An arginine on one strand of the target, an archaeal DUF11 domain-containing protein, met all three binding loops (CDRs) of the starting nanobody, offering both a charge to pair with and a long side chain to lie against. Every structure and effect on binding described here was computed, not measured.

Target: MYYIFTKRVAIRKETFKLKYSTDGVSEFKVLLHLKNNTNKPIKDITIIDVLPKLIQPRTNFGTLHPSGIERGDKGIRIMWKIPELVSGEERIISYEVDAQFKIIGDISLPKATVKYKNKNNRAIHISSNSAKVVSGIMVEESSPGDRPATKRR

Starting nanobody: EVQLQASGGGFVQPGGSLRLSCAASGATSIFSRMGWFRQAPGKEREFVSAIVTGGGTDHYYADSVKGRFTISRDNSKNTVYLQMNSLRAEDTATYYCAWNRFWYRRNRYDYWGQGTQVTVSS

Predicted complex (target, then binder):
Amino acid sequence: MYYIFTKRVAIRKETFKLKYSTDGVSEFKVLLHLKNNTNKPIKDITIIDVLPKLIQPRTNFGTLHPSGIERGDKGIRIMWKIPELVSGEERIISYEVDAQFKIIGDISLPKATVKYKNKNNRAIHISSNSAKVVSGIMVEESSPGDRPATKRR
Amino acid sequence: EVQLQASGGGFVQPGGSLRLSCAASGATSIFSRMGWFRQAPGKEREFVSAIVTGGGTDHYYADSVKGRFTISRDNSKNTVYLQMNSLRAEDTATYYCAWNRFWYRRNRYDYWGQGTQVTVSS
């Protein structure tokens, strides 16, 4: 709402459920909306989104493919690069995720971050809102008639 | 829907070698975990080896096969291999590959192959 009245660069993050699952895994789409509401172009744009450990990206990306995907101790980091965004231009980045729910509830997604250069070649950093993915289904063992593949001791 | 095609089984003398392959199709996860399990008649299925696919170097072995078996992967083909050396009669079993949607999860595999027979006998 506030960004409608402000000439600025903004990024907004949304999630949509795509499929329900009976085994506690649900599929979601993540959208990142990057809008240049200034009257100048911005350049050298890097967008980073981070997924917590229980959520991982699927191979199905939108028209802009990531420049990098890294697995780490705290989750998965996805990077996109855009050379330029002219005045008034909006770019929408989409990707799909699998989310593993342990209980009925939600999993918080961190804010996406953007780094870009303004008209004065100065680096600027901004962040999106937070988002959530929500399940109404509890996590259960999904291999009927099968035992866990690895025994616990 | 993930489909797994295991191959490379056969008949071999003690001390011999075999290489198993498991090709996955329909996988949609960037990172996953693939494992090898085996089951002899009248026995419970047991863990043999596992590897994280899509990136990283994480791999695991049952104590009974450490030093003799080597798991590897070819990410471009979405395929894992199990090199089995110094085979013994006790390695005789049907070998199954399995695919786990989540690379960090150890206690559940979501899809299973039909298996390939390994027979070690004189």
């Amino acid at each position: 709402m506030y960004y409608i009245f402000t000439k600025r660069v903004a990024i907004r993050k949304e999630t949509f459920k795509l499929k329900y699952s009976t085994d506690g895994v649900s599929e979601f789409k993540v959208l990142l909306h990057l809008k240049n509401n200034t009257n100048k172009p911005i350049k050298d744009i890097t967008i980073i989104d981070v997924l917590p450990k229980l959520i991982q990206p699927r191979t199905n990306f939108g028209t802009l493919h990531p420049s990098g995907i890294e697995r780490g101790d705290k989750g998965i980091r996805i990077m996109w690069k855009i050379p330029e965004l002219v005045s008034g231009e909006e770019r929408i980045i989409s990707y799909e995720v699998d989310a593993q729910f342990k209980i009925i509830g939600d999993i918080s997604l961190p804010k996406a971050t953007v780094k870009y250069k303004n008209k004065n070649n100065r680096a600027i950093h901004i962040s999106s809102n937070s988002a959530k993915v929500v399940s109404g289904i509890m996590v259960e063992e999904s291999s009927p008639g099968d035992r866990p593949a690895t025994k616990r001791r | 829907e993930v489909q797994l095609q295991a191959s490379g089984g056969g008949f071999v003398q003690p001390g011999g070698s075999l290489r198993l392959s498991c090709a996955a199709s329909g996988a949609t996860s960037i990172f996953s975990r693939m494992g090898w399990f085996r089951q002899a008649p009248g026995k419970e299925r047991e863990f043999v080896s596992a590897i994280v696919t899509g990136g990283g170097t994480d791999h695991y072995y049952a104590d009974s096969v450490k030093g003799r078996f080597t798991i590897s992967r070819d990410n471009s083909k979405n395929t894992v291999y199990l090199q089995m050396n110094s085979l013994r009669a006790e390695d005789t079993a049907t070998y199954y590959c399995a695919w786990n949607r989540f690379w960090y999860r150890r206690n559940r595999y979501d899809y299973w192959g039909q298996g390939t027979q390994v027979t070690v006998s004189s």

Numbering runs sequentially along each chain, not by an antibody scheme, making that arginine Arg71. All substitutions were in the binder, and the partners they touched belong to the target.

## Round 1: positions 52 and 108

Valine 52 to isoleucine in CDR2 came with arginine 108 to lysine in CDR3. The valine had rested on Arg71, the arginine on Glu141. When introduced into this binder, the pair improved predicted binding and gave the current lead. Ile52 stayed on Arg71, perhaps covering it better, while Lys108 only grazed Asp23, Ser143 and Gly145. Neither could be credited alone.

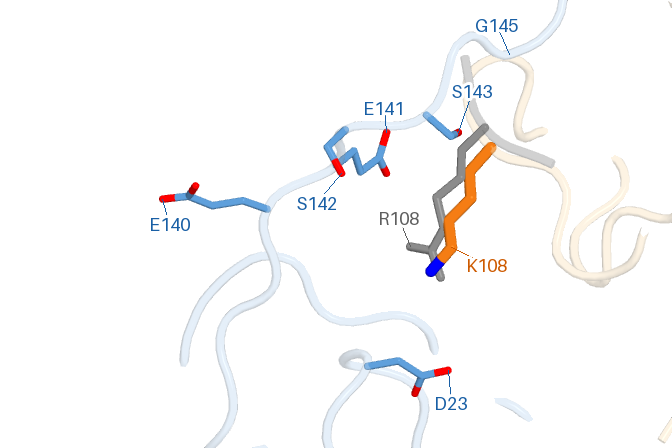
Arginine 108 to lysine near target Asp23, Glu141 and Ser143, with the old side chain gray, the new orange and the target blue. The close-ups each come from a single predicted structure, whose polar contacts are dashed; the text counts only contacts that most of the models share.

## Round 2: positions 30 and 104

Isoleucine 30 to glutamate accompanied tyrosine 104 to phenylalanine. In CDR1, Ile30 had nestled among Pro57, Arg58, Thr59, Phe61 and Ile69. In CDR3, Tyr104 had touched Lys53 and Leu54, hydrogen-bonding to the latter's backbone. If both were made, the binder was expected to bind worse. Glu30 retained only Pro57 and Ile69, and Phe104 lacked the hydrogen bond. A carboxylate probably suited the largely nonpolar patch poorly.

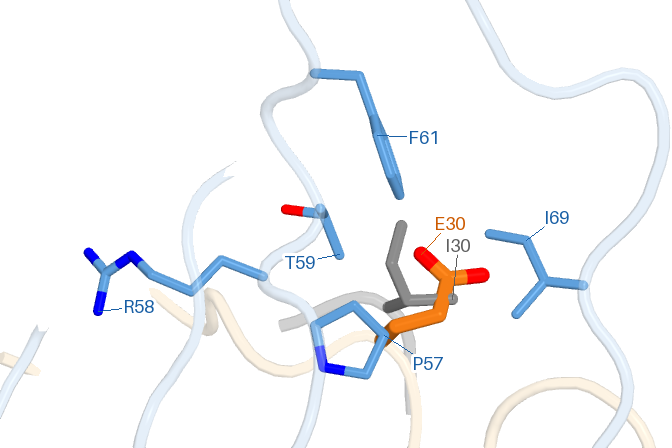
Isoleucine 30 to glutamate beside target Pro57, Phe61 and Ile69.

## Round 3: positions 29 and 107

Serine 29 to phenylalanine (CDR1) and asparagine 107 to serine (CDR3) replaced residues hydrogen-bonded to Gln56 and Glu141, respectively. As a result, predicted affinity fell sharply. No reliable bound arrangement emerged, so crowding by the new ring remained a guess.

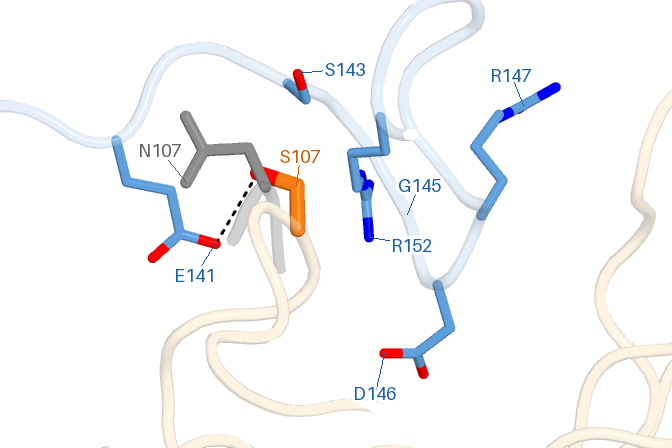
Asparagine 107 to serine near target Glu141, Ser143 and Asp146.

## Round 4: positions 31 and 102

Phenylalanine 31 to methionine joined phenylalanine 102 to tyrosine. The first ring, in CDR1, had covered Ile69, Arg71 and Ile76; the second, in CDR3, Val25, Gln56, Asp98 and Gln100. Introduced together, they severely impaired modelled binding. The nanobody could not be placed with confidence, and either the missing ring or the added hydroxyl might have been responsible.

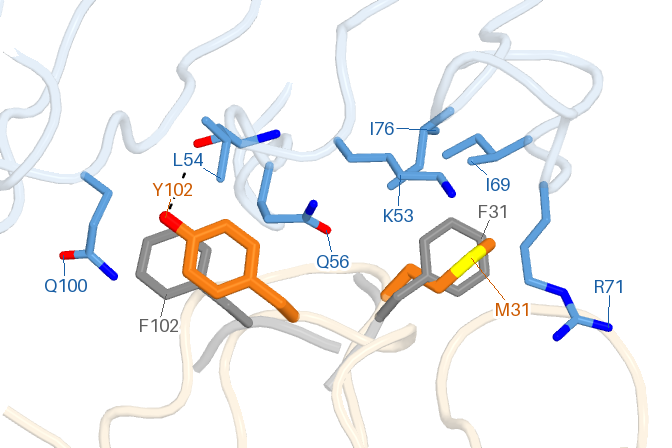
Phenylalanine 31 to methionine and phenylalanine 102 to tyrosine, with target Gln56, Ile69, Arg71 and Gln100.

## Round 5: positions 31 and 106

Phenylalanine 31 to leucine altered the same CDR1 contact, while arginine 106 to proline replaced a CDR3 residue linked to Asp146 by a salt bridge and backbone hydrogen bond. With these made, the binder was predicted to bind far worse. Its placement was uncertain, but proline, lacking both charge and a backbone NH, plausibly broke that link.

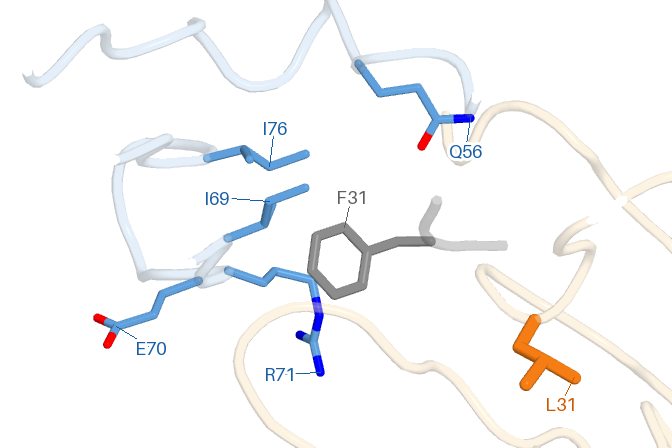
Phenylalanine 31 to leucine, overlaid on the earlier pose by target Ile69, Arg71 and Ile76.

## Round 6: positions 52 and 102

Isoleucine 52 to arginine changed a neighbour of target Arg71, and phenylalanine 102 to proline changed the ring against Val25 and Gln100. Computed affinity dropped steeply as a result. No trustworthy complex formed; repulsion between arginines or a kinked CDR3 were possible causes.

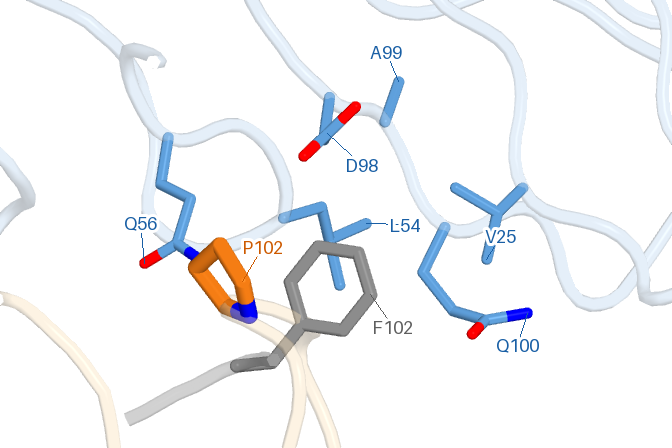
Phenylalanine 102 to proline, overlaid on the earlier pose by target Val25, Gln56 and Gln100.

## Round 7: positions 50 and 106

Alanine 50 to proline (CDR2) came with arginine 106 to asparagine. The alanine had just brushed Asp146, the arginine's salt-bridge partner. In this binder, they impaired predicted binding. The new contacts were unresolved, though backbone strain or the lost charge may have contributed.

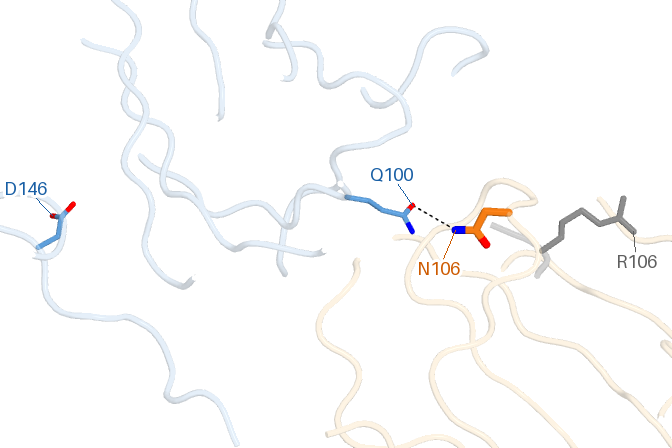
Arginine 106 to asparagine near target Gln100 and Asp146.

## Round 8: positions 31 and 105

Phenylalanine 31 to tyrosine modified the ring on Ile69, Arg71 and Ile76, and arginine 105 to glycine replaced a CDR3 residue hydrogen-bonded to Gln100. If both were made, much weaker binding was expected. Without a dependable structure, the effect of the hydroxyl could not be separated from that of a possibly looser loop.

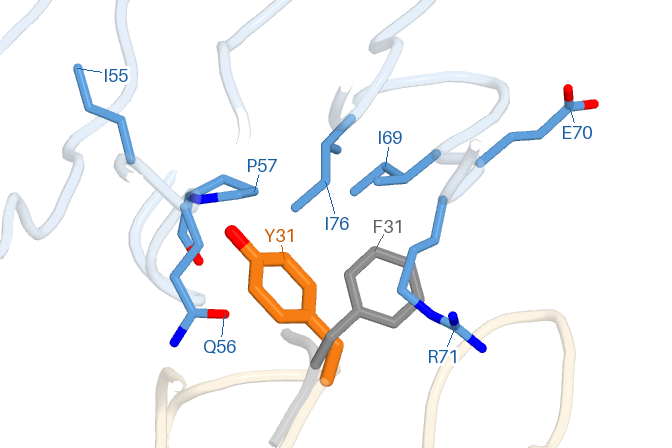
Phenylalanine 31 to tyrosine, overlaid on the earlier pose by target Ile69, Arg71 and Ile76.

## Round 9: positions 33 and 55

Arginine 33 to phenylalanine (CDR1) accompanied glycine 55 to alanine (CDR2). The arginine had paired with Asp146, and the glycine's backbone had hydrogen-bonded to Arg71. Predicted affinity consequently decreased. Neither replacement held a consistent contact, and the nanobody shifted, gaining interactions with Arg58 and Ile76 but losing others with Gly145, Asp146 and Asp98. The old polar contacts may have helped orient it.

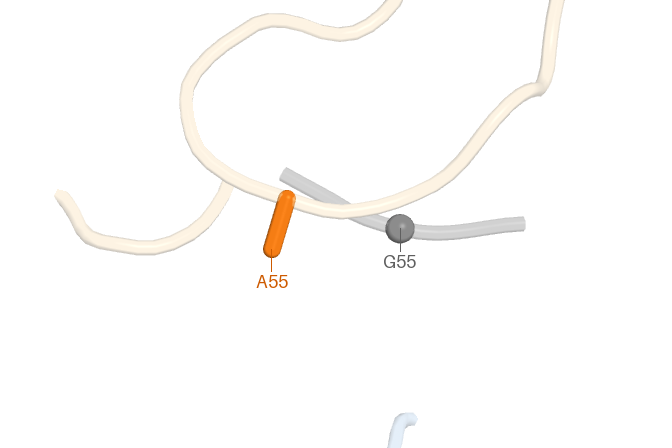
Glycine 55 to alanine, with no target residue near enough to draw.

## Round 10: positions 101 and 106

Arginine 101 to proline and arginine 106 to proline both lay in CDR3. Arg101 had touched Val25 and bonded through its backbone to Gln56, while Arg106 had held Asp146. Once introduced, they greatly impaired modelled binding. No convincing complex remained, perhaps because the prolines distorted the loop.

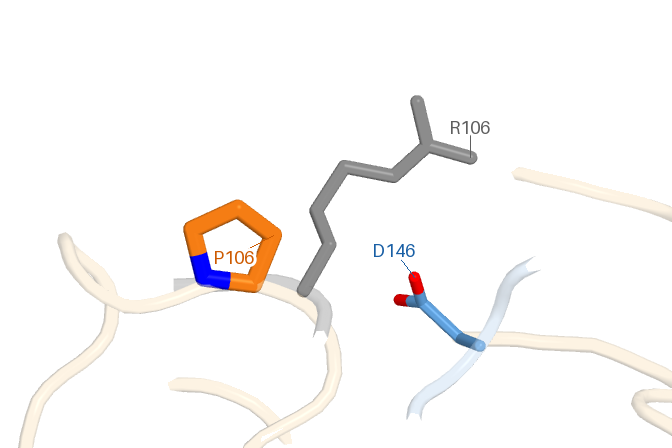
Arginine 106 to proline, overlaid on the earlier pose by target Asp146.

## Round 11: positions 28 and 31

Threonine 28 to leucine was combined with phenylalanine 31 to tyrosine. In CDR1, Thr28 had leaned on Arg58 and bonded backbone to backbone with Thr59, while Phe31 had covered Ile69, Arg71 and Ile76. With both made, the binder was predicted to bind worse. Its position was too uncertain for contacts to explain why.

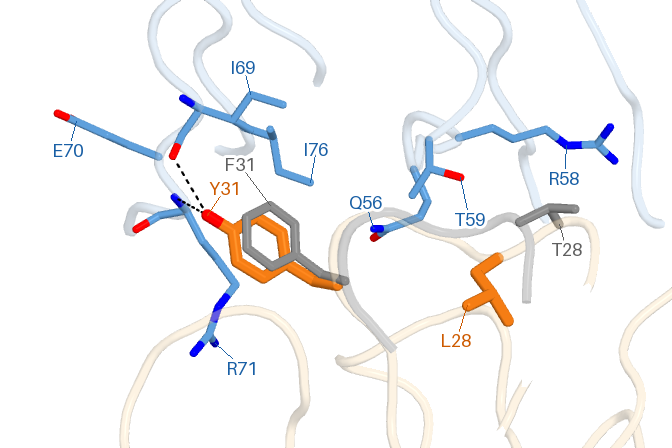
Threonine 28 to leucine and phenylalanine 31 to tyrosine, with target Arg58, Thr59, Ile69 and Arg71.

## Round 12: positions 102 and 104

Phenylalanine 102 to leucine and tyrosine 104 to tryptophan were made in the current lead, still that of round 1. The old rings had lain around Val25 and Leu54, respectively. As a result, predicted affinity increased, and both were kept.

Leu102 retained Val25 and Gln100, while Trp104 spread across Leu54, Ile55, Gln56 and Gln100, hydrogen-bonding to the last. Binder Arg105 traded Gln100 for a salt bridge with Asp23, and binder Ser29 and Tyr109 lost their interactions with Gln56 and Asp146. The smaller leucine may have made room for the broad indole.

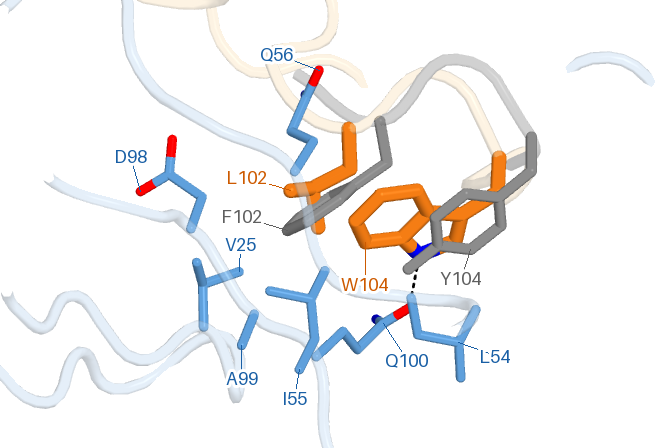
Phenylalanine 102 to leucine and tyrosine 104 to tryptophan, with target Val25, Leu54, Gln56 and Gln100.

## Round 13: positions 31 and 103

Phenylalanine 31 to tyrosine now came with tryptophan 103 to phenylalanine in CDR3. Both old rings had touched Arg71, the tryptophan also Gln56. Introduced into this binder, they improved computed binding and were carried forward.

Tyr31 preserved its packing and hydrogen-bonded to the backbone of Ile69, while Phe103 additionally reached Ile76. Since the same tyrosine had featured in the setbacks of rounds 8 and 11, either its companions caused those or its value depended on the reshaped CDR3.

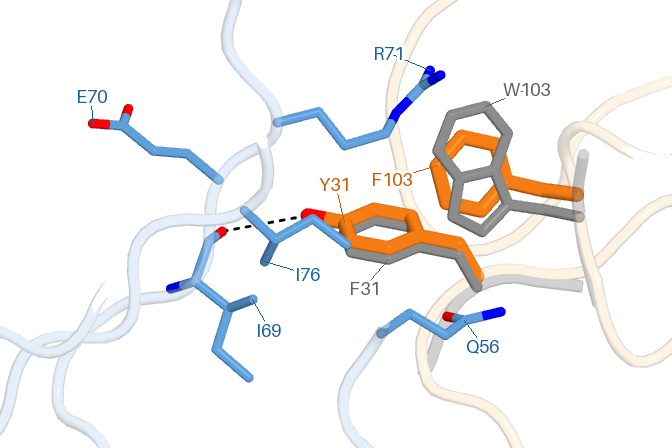
Phenylalanine 31 to tyrosine and tryptophan 103 to phenylalanine, with target Ile69, Arg71 and Ile76.

## Round 14: positions 31 and 104

Tyrosine 31 to aspartate and tryptophan 104 to asparagine replaced the rings on the Ile69 and Leu54 patches. If these were made, the binder was expected to bind far worse. No credible placement was found; short polar side chains probably could not cover those surfaces.

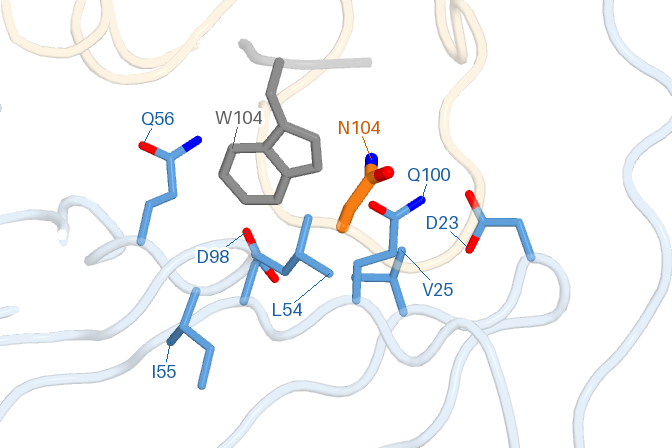
Tryptophan 104 to asparagine, overlaid on the earlier pose by target Leu54, Gln56 and Gln100.

## Round 15: positions 30 and 103

Isoleucine 30 to leucine changed the residue beside Pro57 and Phe61, and phenylalanine 103 to threonine changed the ring on Gln56, Arg71 and Ile76. Modelled affinity fell heavily as a result. The geometry was unreliable, leaving altered branching and the lost ring as possible explanations.

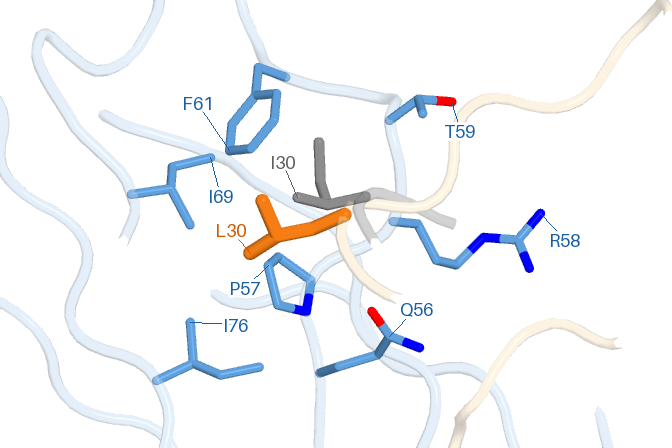
Isoleucine 30 to leucine, overlaid on the earlier pose by target Pro57, Phe61 and Ile69.

## Round 16: positions 58 and 100

Aspartate 58 to glutamate (CDR2) accompanied asparagine 100 to serine (CDR3). The aspartate had formed a salt bridge with Arg71; the asparagine had no lasting target contact. When introduced, they improved predicted binding and entered the current lead. Glu58 kept the bridge and Ser100 still lacked a regular partner, so the contacts did not explain the gain.

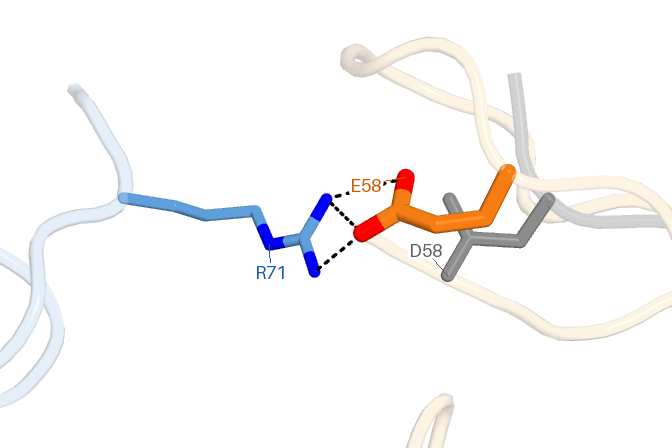
Aspartate 58 to glutamate beside target Arg71.

## The resulting design

The best design combined the substitutions of rounds 1, 12, 13 and 16. It was predicted to bind far better than the start, with moderate confidence in its interface.

Final nanobody: EVQLQASGGGFVQPGGSLRLSCAASGATSIYSRMGWFRQAPGKEREFVSAIITGGGTEHYYADSVKGRFTISRDNSKNTVYLQMNSLRAEDTATYYCAWSRLFWRRNKYDYWGQGTQVTVSS

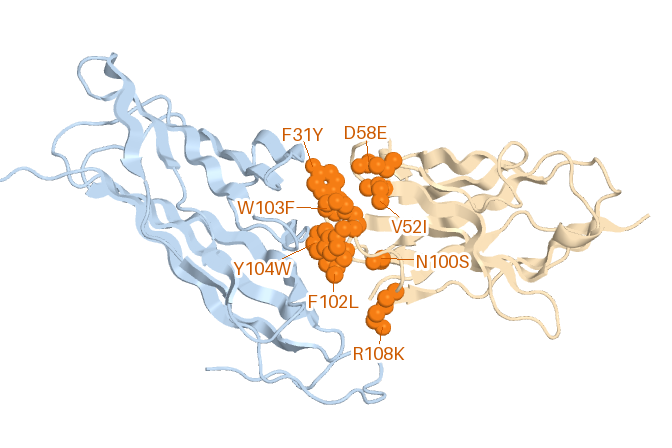
The final complex, with the target pale blue, the binder pale orange and side chains differing from the start as orange spheres.

The predictions favored surrounding target Arg71 with aromatic rings at binder positions 31 and 103 and an acid at 58. They favored isoleucine at binder position 30 against target Pro57, Phe61 and Ile69, supported by CDR1 backbone hydrogen bonds. In CDR3, they preferred Leu102 with Trp104 across target Val25, Leu54 and Gln100, and arginines at 101 and 105 facing target Asp23.

They disfavored prolines in the binding loops, short polar replacements for the contacting rings, charge at binder position 30 and bulk at 29. Because substitutions always came in pairs, these preferences are firmer for combinations than for any single residue.